The target was the beta-lactamase hydrolase-like protein phosphatase-like domain-containing protein from Alphaproteobacteria.

Target sequence: MTQPKRLSDRLSVTPQIDPADMQELAAAGFRSVISNRPDGEEPDQPDWTTIERAARDAGMDARHIPVTPSAISDEDAARFRAALEELPGPIVGFCRTGARSTSLWALSNAGQRSAEELIRTAADAGYDIAALHDRLAKR

Starting minibinder: SLEQIAEYYARGLRQYQELFRQGKMKPGYVQHYRYYRDQFRKYYQQWREQQERQGGHHFHRPDD

Predicted starting complex, target first:
């Protein structure tokens, strides 16, 4: 299992989570999982219903906020921010690689933290979100 | 073919995923699920590399 990368006290991000790994995530202390991945992107991809059931069977809350890589809206970021506030932490977010979850986190935190700080934090976790600079700076 | 081998493992993965969806996945089957996942990834990656050398794609993985 790939180790989730921490972005904040409440959120870590990771590539696609397998349903078989949910018990390990719960044992590591995660209390919630957020999928940012639309169903049907890859042939081996577990669908949301599979992910949701595996997470709940491991005792975690589960939330689906699907976004496409090229079309992350401000409304999506607002839903993600609300989920970070509402769900019990620690939270693990995922998509195919973790990059969309990281982008949503950064957009959710724009206006609270500088664009440069958000980009640096993402880079330390292995995610390049520099293309979001202008969106992050305008919040 | 690499595509047929990858599809064989993808079908097996979907069957195991259905067991997860139904709450029927047993601990003894988890190793089999992980084996099918690893085999799918191996042959799917080889198939993609073969397609790129031939200048064609059946599937293009999007950037996140």
């Amino acid at each position: 299992m790939t180790q989730p990368k921490r972005l904040s006290d409440r959120l870590s991000v990771t590539p696609q989570i397998d349903p078989a790994d949910m018990q390990e995530l719960a044992a590591a202390g995660f209390r919630s999982v957020i999928s940012n991945r639309p169903d049907g992107e890859e042939p081996d991809q577990p669908d949301w219903t599979t992910i949701e059931r595996a997470a709940r069977d491991a005792g975690m809350d589960a939330r689906h906020i699907p976004v496409t890589p090229s079309a992350i809206s401000d409304e999506d970021a607002a839903r993600f921010r609300a989920a970070l506030e509402e769900l019990p932490g620690p939270i693990v977010g995922f998509c195919r690689t973790g990059a969309r979850s990281t982008s949503l986190w950064a957009l959710s935190n724009a206006g609270q933290r500088s664009a440069e700080e958000l980009i640096r934090t993402a880079a330390d976790a292995g995610y390049d979100i520099a293309a979001l600079h202008d969106r992050l700076a305008k919040r | 073919s690499l595509e047929q081998i990858a599809e064989y493992y993808a079908r097996g993965l979907r069957q195991y995923q259905e067991l997860f969806r139904q709450g029927k996945m047993k601990p003894g089957y988890v190793q089999h699920y992980r084996y099918y996942r690893d085999q799918f990834r191996k042959y799917y990656q080889q198939w993609r590399e073969q397609q790129e050398r031939q200048g064609g794609h059946h599937f293009h993985r999007p950037d996140d």

All structures and mutation effects described here came from computation, and none was measured in an experiment.

The first design, Tyr33Lys, ranked far worse than the starting binder. Tyr33, on the binder's second helix, had hydrogen bonded to the target's Asp18 while resting against that residue and its neighbours Pro19 and Ala20. With lysine there, the binder could not be placed on the target with confidence. A positive charge near an aspartate looks reasonable on paper, but a flexible lysine probably could not replace a ring that offers both a broad packing surface and a well-positioned hydroxyl. The starting binder remained the current lead.

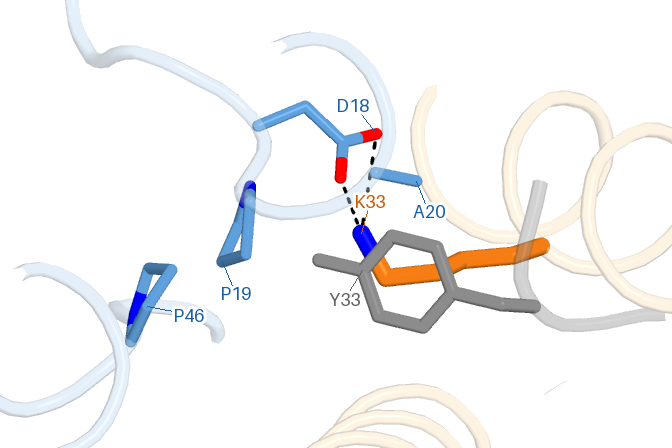
Tyr33Lys is shown with the old side chain in gray, the new one in orange, and target residues Asp18, Pro19, Ala20 and Pro46 in blue. These views use one predicted model apiece and draw its polar contacts as dashes; the text counts only contacts that most of the models share.

Phe20Leu was predicted to destabilize the complex. In the current lead, this phenylalanine on the binder's first helix lay against the target's Pro19 and Ala20, whereas the leucine variant gave no reliable binding geometry. Aromatic rings often stack well on proline, so the likely lesson was that a smaller, branched hydrophobic side chain did not cover this patch well enough. Phe20 was kept.

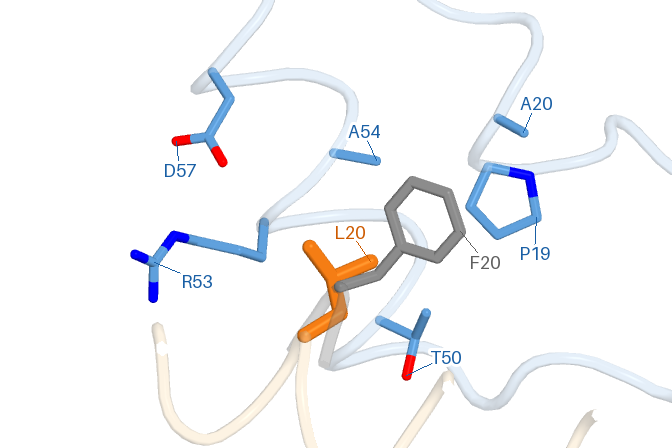
Phe20Leu is shown with target residues Pro19, Ala20, Thr50, Arg53, Ala54 and Asp57.

Arg61Glu, in the binder's C-terminal tail, ranked worse than the current lead. Arg61 had sat close to the target's Arg96, so reversing its charge might have been expected to turn repulsion into attraction. Instead, the modelled placement of the binder became uncertain. The contacts did not explain this result, and the mutation was dropped.

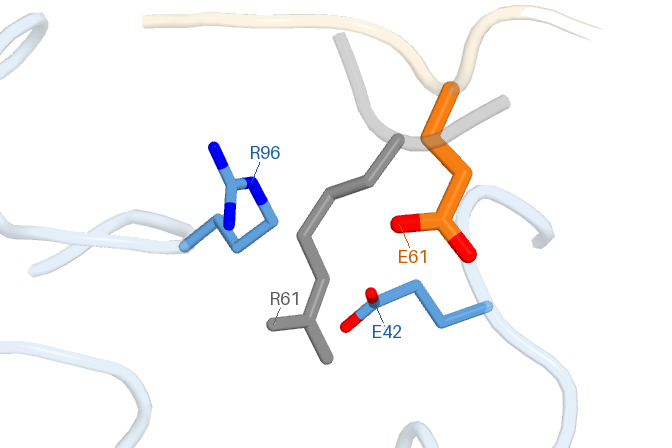
Arg61Glu is shown with the target's Glu42 and Arg96.

With Phe40Glu, on the second helix, the complex was predicted to be less stable. The phenylalanine had covered Pro43 and Asp44 in a target loop, and no dependable bound arrangement emerged for the variant. Glutamate removed the aromatic surface and would also have brought a negative charge close to the target's Asp44. Either could have contributed, and the current lead stayed as it was.

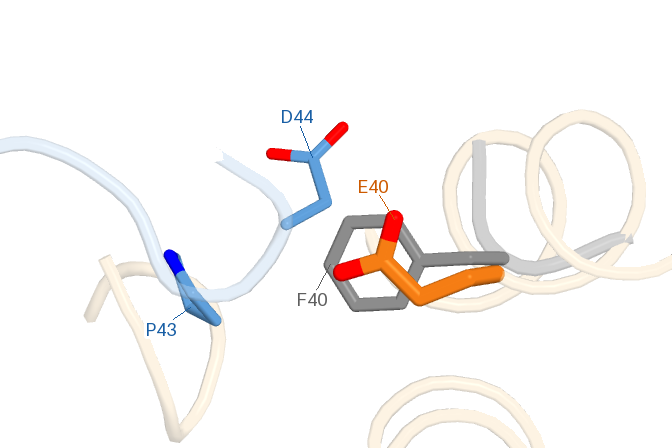
The Phe40Glu variant is overlaid on the earlier design's pose, next to target residues Pro43 and Asp44.

Gln22Asn left the ranking essentially unchanged. This position, at the end of the binder's first helix, made only glancing contact with the target's Arg53 as either glutamine or asparagine. Shortening the side chain while keeping its amide apparently mattered little at such a marginal contact, and the mutation was not carried forward.

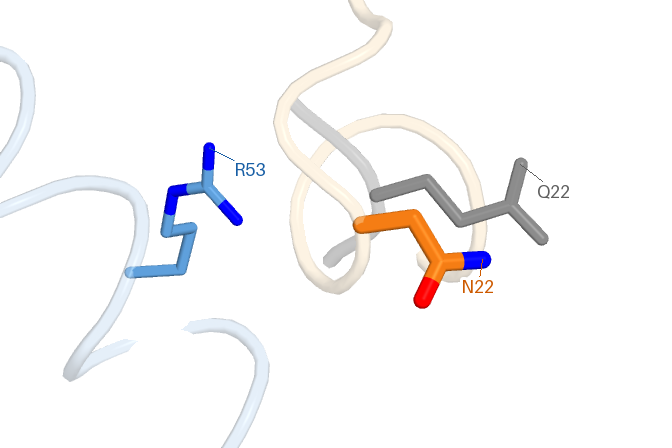
Gln22Asn is shown beside the target's Arg53.

Arg61Asn ranked about level with the current lead and was not adopted. The neutral asparagine removed the like-charge pairing with the target's Arg96 and only grazed that residue. Since neither neutralizing nor reversing the charge at binder position 61 helped, the apparent repulsion was probably not costing much.

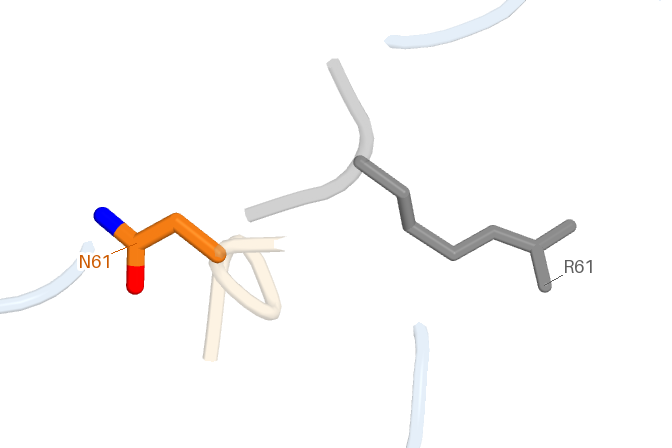
Arg61Asn is shown with the old binder overlaid on the new pose, with no target residue near enough to draw.

Leu13Val, on the first helix, was predicted to stabilize the complex. Both leucine and valine sat against the target's Asp44, so the residue kept the same partner. The difference appeared next door, where the binder's Arg14 gained a hydrogen bond to the backbone of the target's Pro43. One plausible reading is that the shorter side chain let this part of the helix settle more comfortably against the target loop. This design became the current lead.

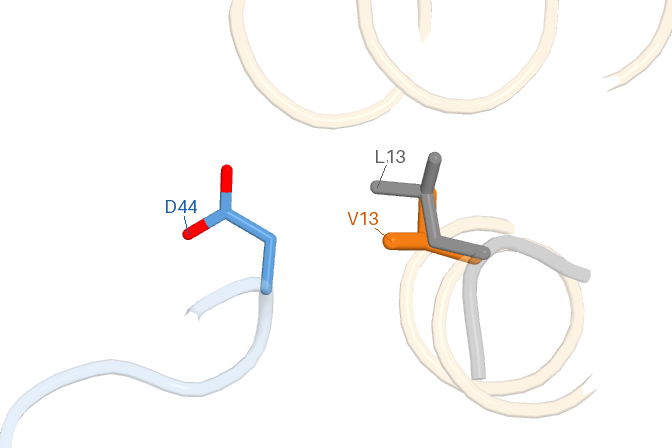
Leu13Val is shown with the target's Asp44.

On that background, Arg14Lys ranked better. Arginine had hydrogen bonded to the backbone of the target's Pro43, and lysine bonded to the backbone of Gln45 in the same loop instead. Both side chains are positive and can donate to a backbone carbonyl, so the gain may have come from the reach and geometry of lysine's compact amino group. The current lead now carried Leu13Val/Arg14Lys.

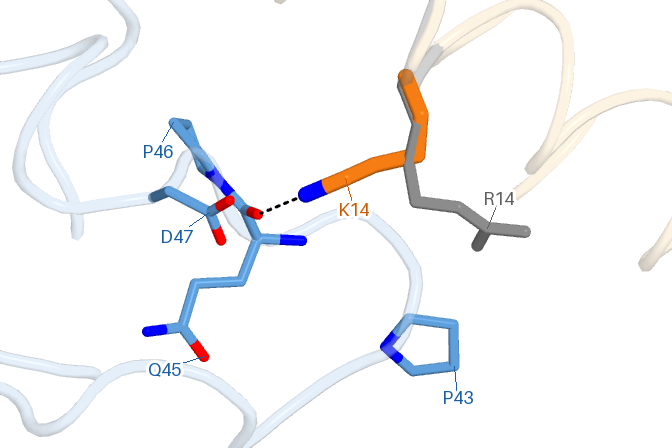
Arg14Lys is shown with target residues Pro43, Gln45, Pro46 and Asp47.

Phe40Ala ranked worse than the current lead. Where the ring had pressed against the target's Pro43 and Asp44, alanine hardly reached Asp44. The binder's Tyr33 picked up packing against the target's Pro19, but that evidently did not compensate. Alanine introduced no charge, so the simplest explanation covering both this design and Phe40Glu was the loss of a large packing surface. Phenylalanine was retained.

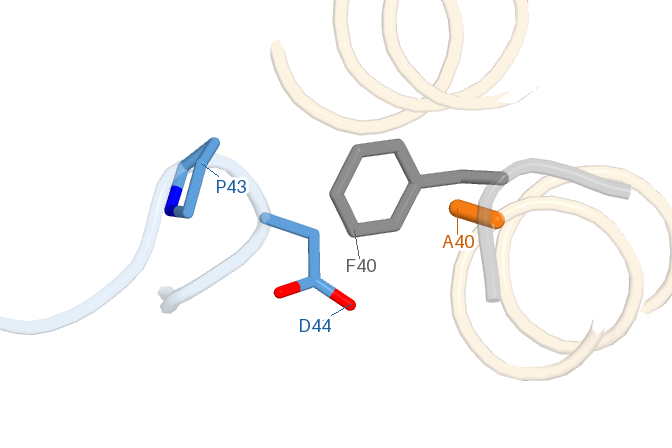
Phe40Ala is shown with the target's Pro43 and Asp44.

Val13Tyr was predicted to destabilize the complex severely. Valine had fitted against the target's Asp44, while the tyrosine variant had no trustworthy bound structure to inspect. Across the residues tried at binder position 13, the ranking favored valine over leucine and strongly disfavored tyrosine. That pattern suggested limited room between the helix and the target loop, although it did not demonstrate a clash. Val13 stayed.

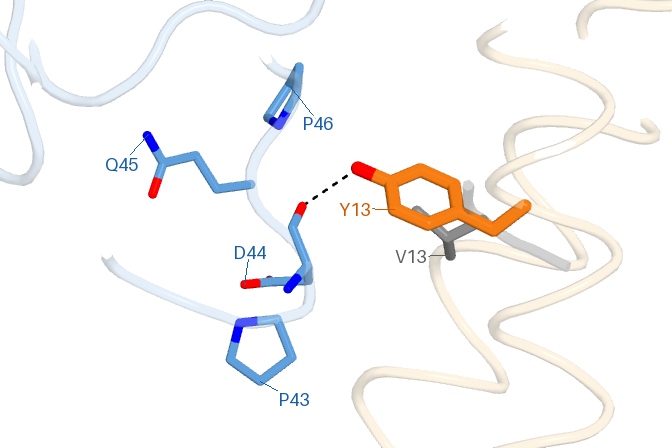
Val13Tyr is shown with target residues Pro43, Asp44, Gln45 and Pro46.

Ala6Ile made no appreciable difference to the ranking. Neither residue, early in the binder's first helix, kept up any contact with the target. The added hydrophobic bulk presumably had nothing on the target within reach, and the current lead kept its alanine.

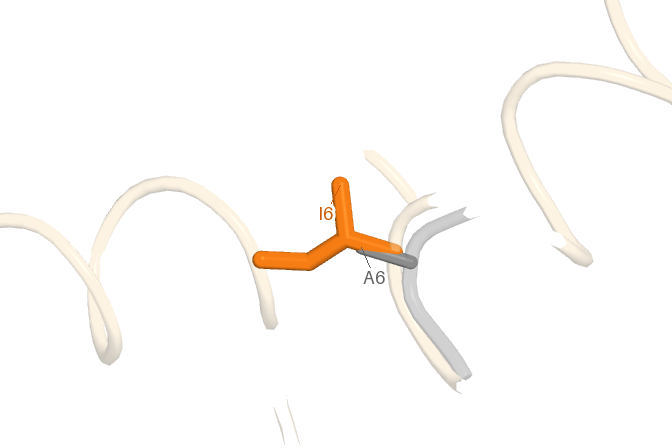
Ala6Ile is shown with no target residue close enough to appear.

The design carrying Arg37Leu ranked far worse and was set aside. Arg37, on the binder's second helix, had formed a salt bridge with the target's Asp18, and with leucine the prediction no longer settled on a convincing complex. Leucine has neither the charge nor the hydrogen bond donors to engage a carboxylate. Together with Tyr33Lys, this pointed to the area around the target's Asp18 as an anchor for the binder.

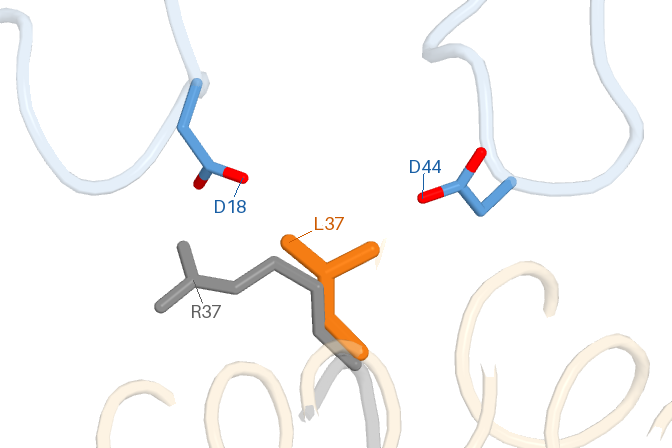
The Arg37Leu variant is overlaid on the earlier design's pose, with target residues Asp18 and Asp44.

Asp63Gln was predicted to be roughly neutral. The aspartate, near the tip of the binder's tail, had leaned on the target's Pro69, while glutamine only brushed Pro69 and the target's Arg100. Giving up both the charge and some packing had little effect, which suggested that this tail contact contributed little. The mutation was not kept.

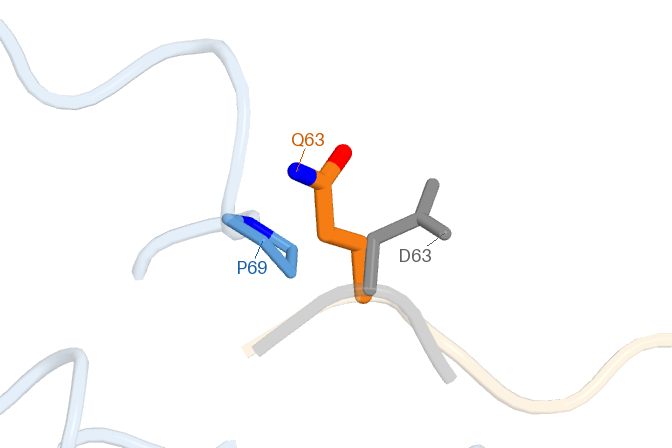
Asp63Gln is shown beside the target's Pro69.

Gly23Glu, in the loop between the binder's helices, ranked far worse than the current lead. Glycine had made faint contact with the target's Arg53 and Asp57, and glutamate retained only the touch on Arg53. The larger changes were elsewhere. The binder's Met25 came to rest against the target's Pro19 and Ala20, while binder Phe20 lost its packing against target Ala20, and binder Arg41 lost a salt bridge to target Asp44.

Glycine permits backbone angles that other residues tolerate poorly, so replacing it may have altered the turn and shifted how both helices met the target. An added negative charge near the target's Asp57 could also have played a part. Gly23 was retained.

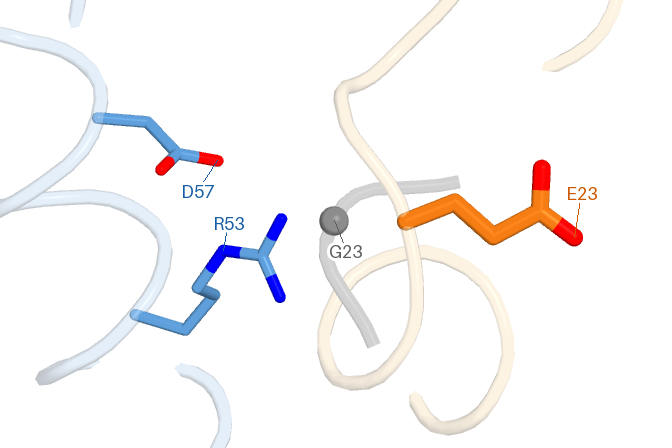
Gly23Glu is shown with target residues Arg53 and Asp57.

Ala10Leu, on the first helix, was predicted to stabilize the complex. Alanine had made no lasting contact with the target, but leucine reached its Pro43 and Asp44. The binder's Lys14 also gained a hydrogen bond to the backbone of target Pro43, while binder Val13 lost its contact with target Asp44. Leucine seemed to take over the packing on this side of the loop. Unlike the bulk added by Ala6Ile, one helical turn earlier, this extra surface was close enough to meet the target. The design became the current lead.

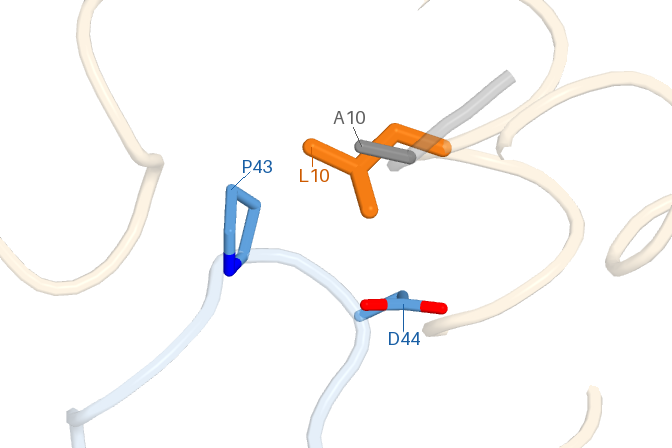
Ala10Leu is shown with the target's Pro43 and Asp44.

Gly28Glu ranked about the same as the current lead and was not carried forward. This position, near the start of the binder's second helix, had no persistent target contact before or after the mutation. The contrast with Gly23Glu suggested that the cost of replacing a glycine depended on its setting, here a helix away from the target instead of a turn beside it.

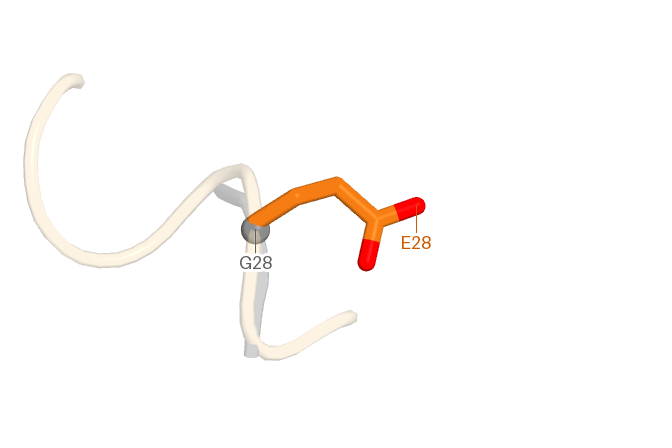
Gly28Glu is shown with no target residue within drawing distance.

The best design overall was Ala10Leu/Leu13Val/Arg14Lys, which ranked far better than the starting binder and had a confidently predicted interface.

Its sequence: SLEQIAEYYLRGVKQYQELFRQGKMKPGYVQHYRYYRDQFRKYYQQWREQQERQGGHHFHRPDD

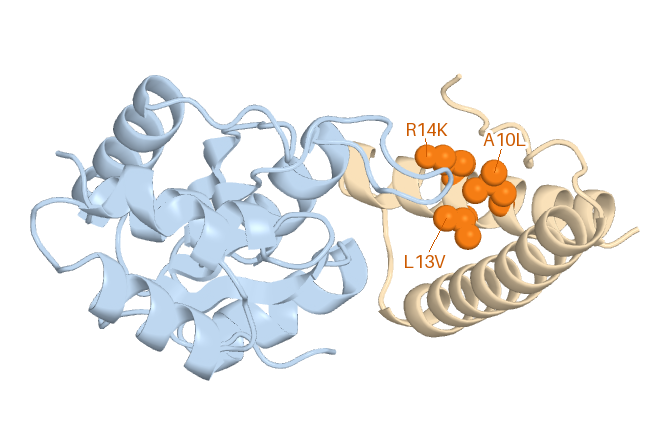
The whole complex is shown with the target in pale blue, the binder in pale orange, and the Ala10Leu/Leu13Val/Arg14Lys side chains as orange spheres.

Taken together, the predictions favored a binder that held two patches of this target. At the stretch from target Asp18 to Asp21, they favored aromatic packing backed by positive charge: binder Phe20 over Pro19 and Ala20, Tyr33 both packing and hydrogen bonding at Asp18, and Arg37 forming a salt bridge to the same aspartate. The binder's Arg34 also paired with target Asp21, although no mutation tested it.

At the target loop from Pro43 to Pro46, the preferred binder residues were leucine at position 10 and phenylalanine at 40 for packing, a compact valine at 13, and lysine at 14 for hydrogen bonds to the backbone. The binder's Gln17, Arg41 and Tyr44 also engaged this loop in the best design, and its Arg21 lay against target Thr49 and Thr50, but their individual importance went untested.

The predictions argued against replacing the aromatic rings at binder positions 20, 33 and 40, making 37 hydrophobic, putting a bulky ring at 13, or introducing glutamate at Gly23 or Arg61. The mutations tried at 6, 22, 28 and 63 made little difference. What the predictions favored was keeping the aromatic and charged anchors and the glycine turn intact, while matching side chain size and reach along the first helix to the target loop.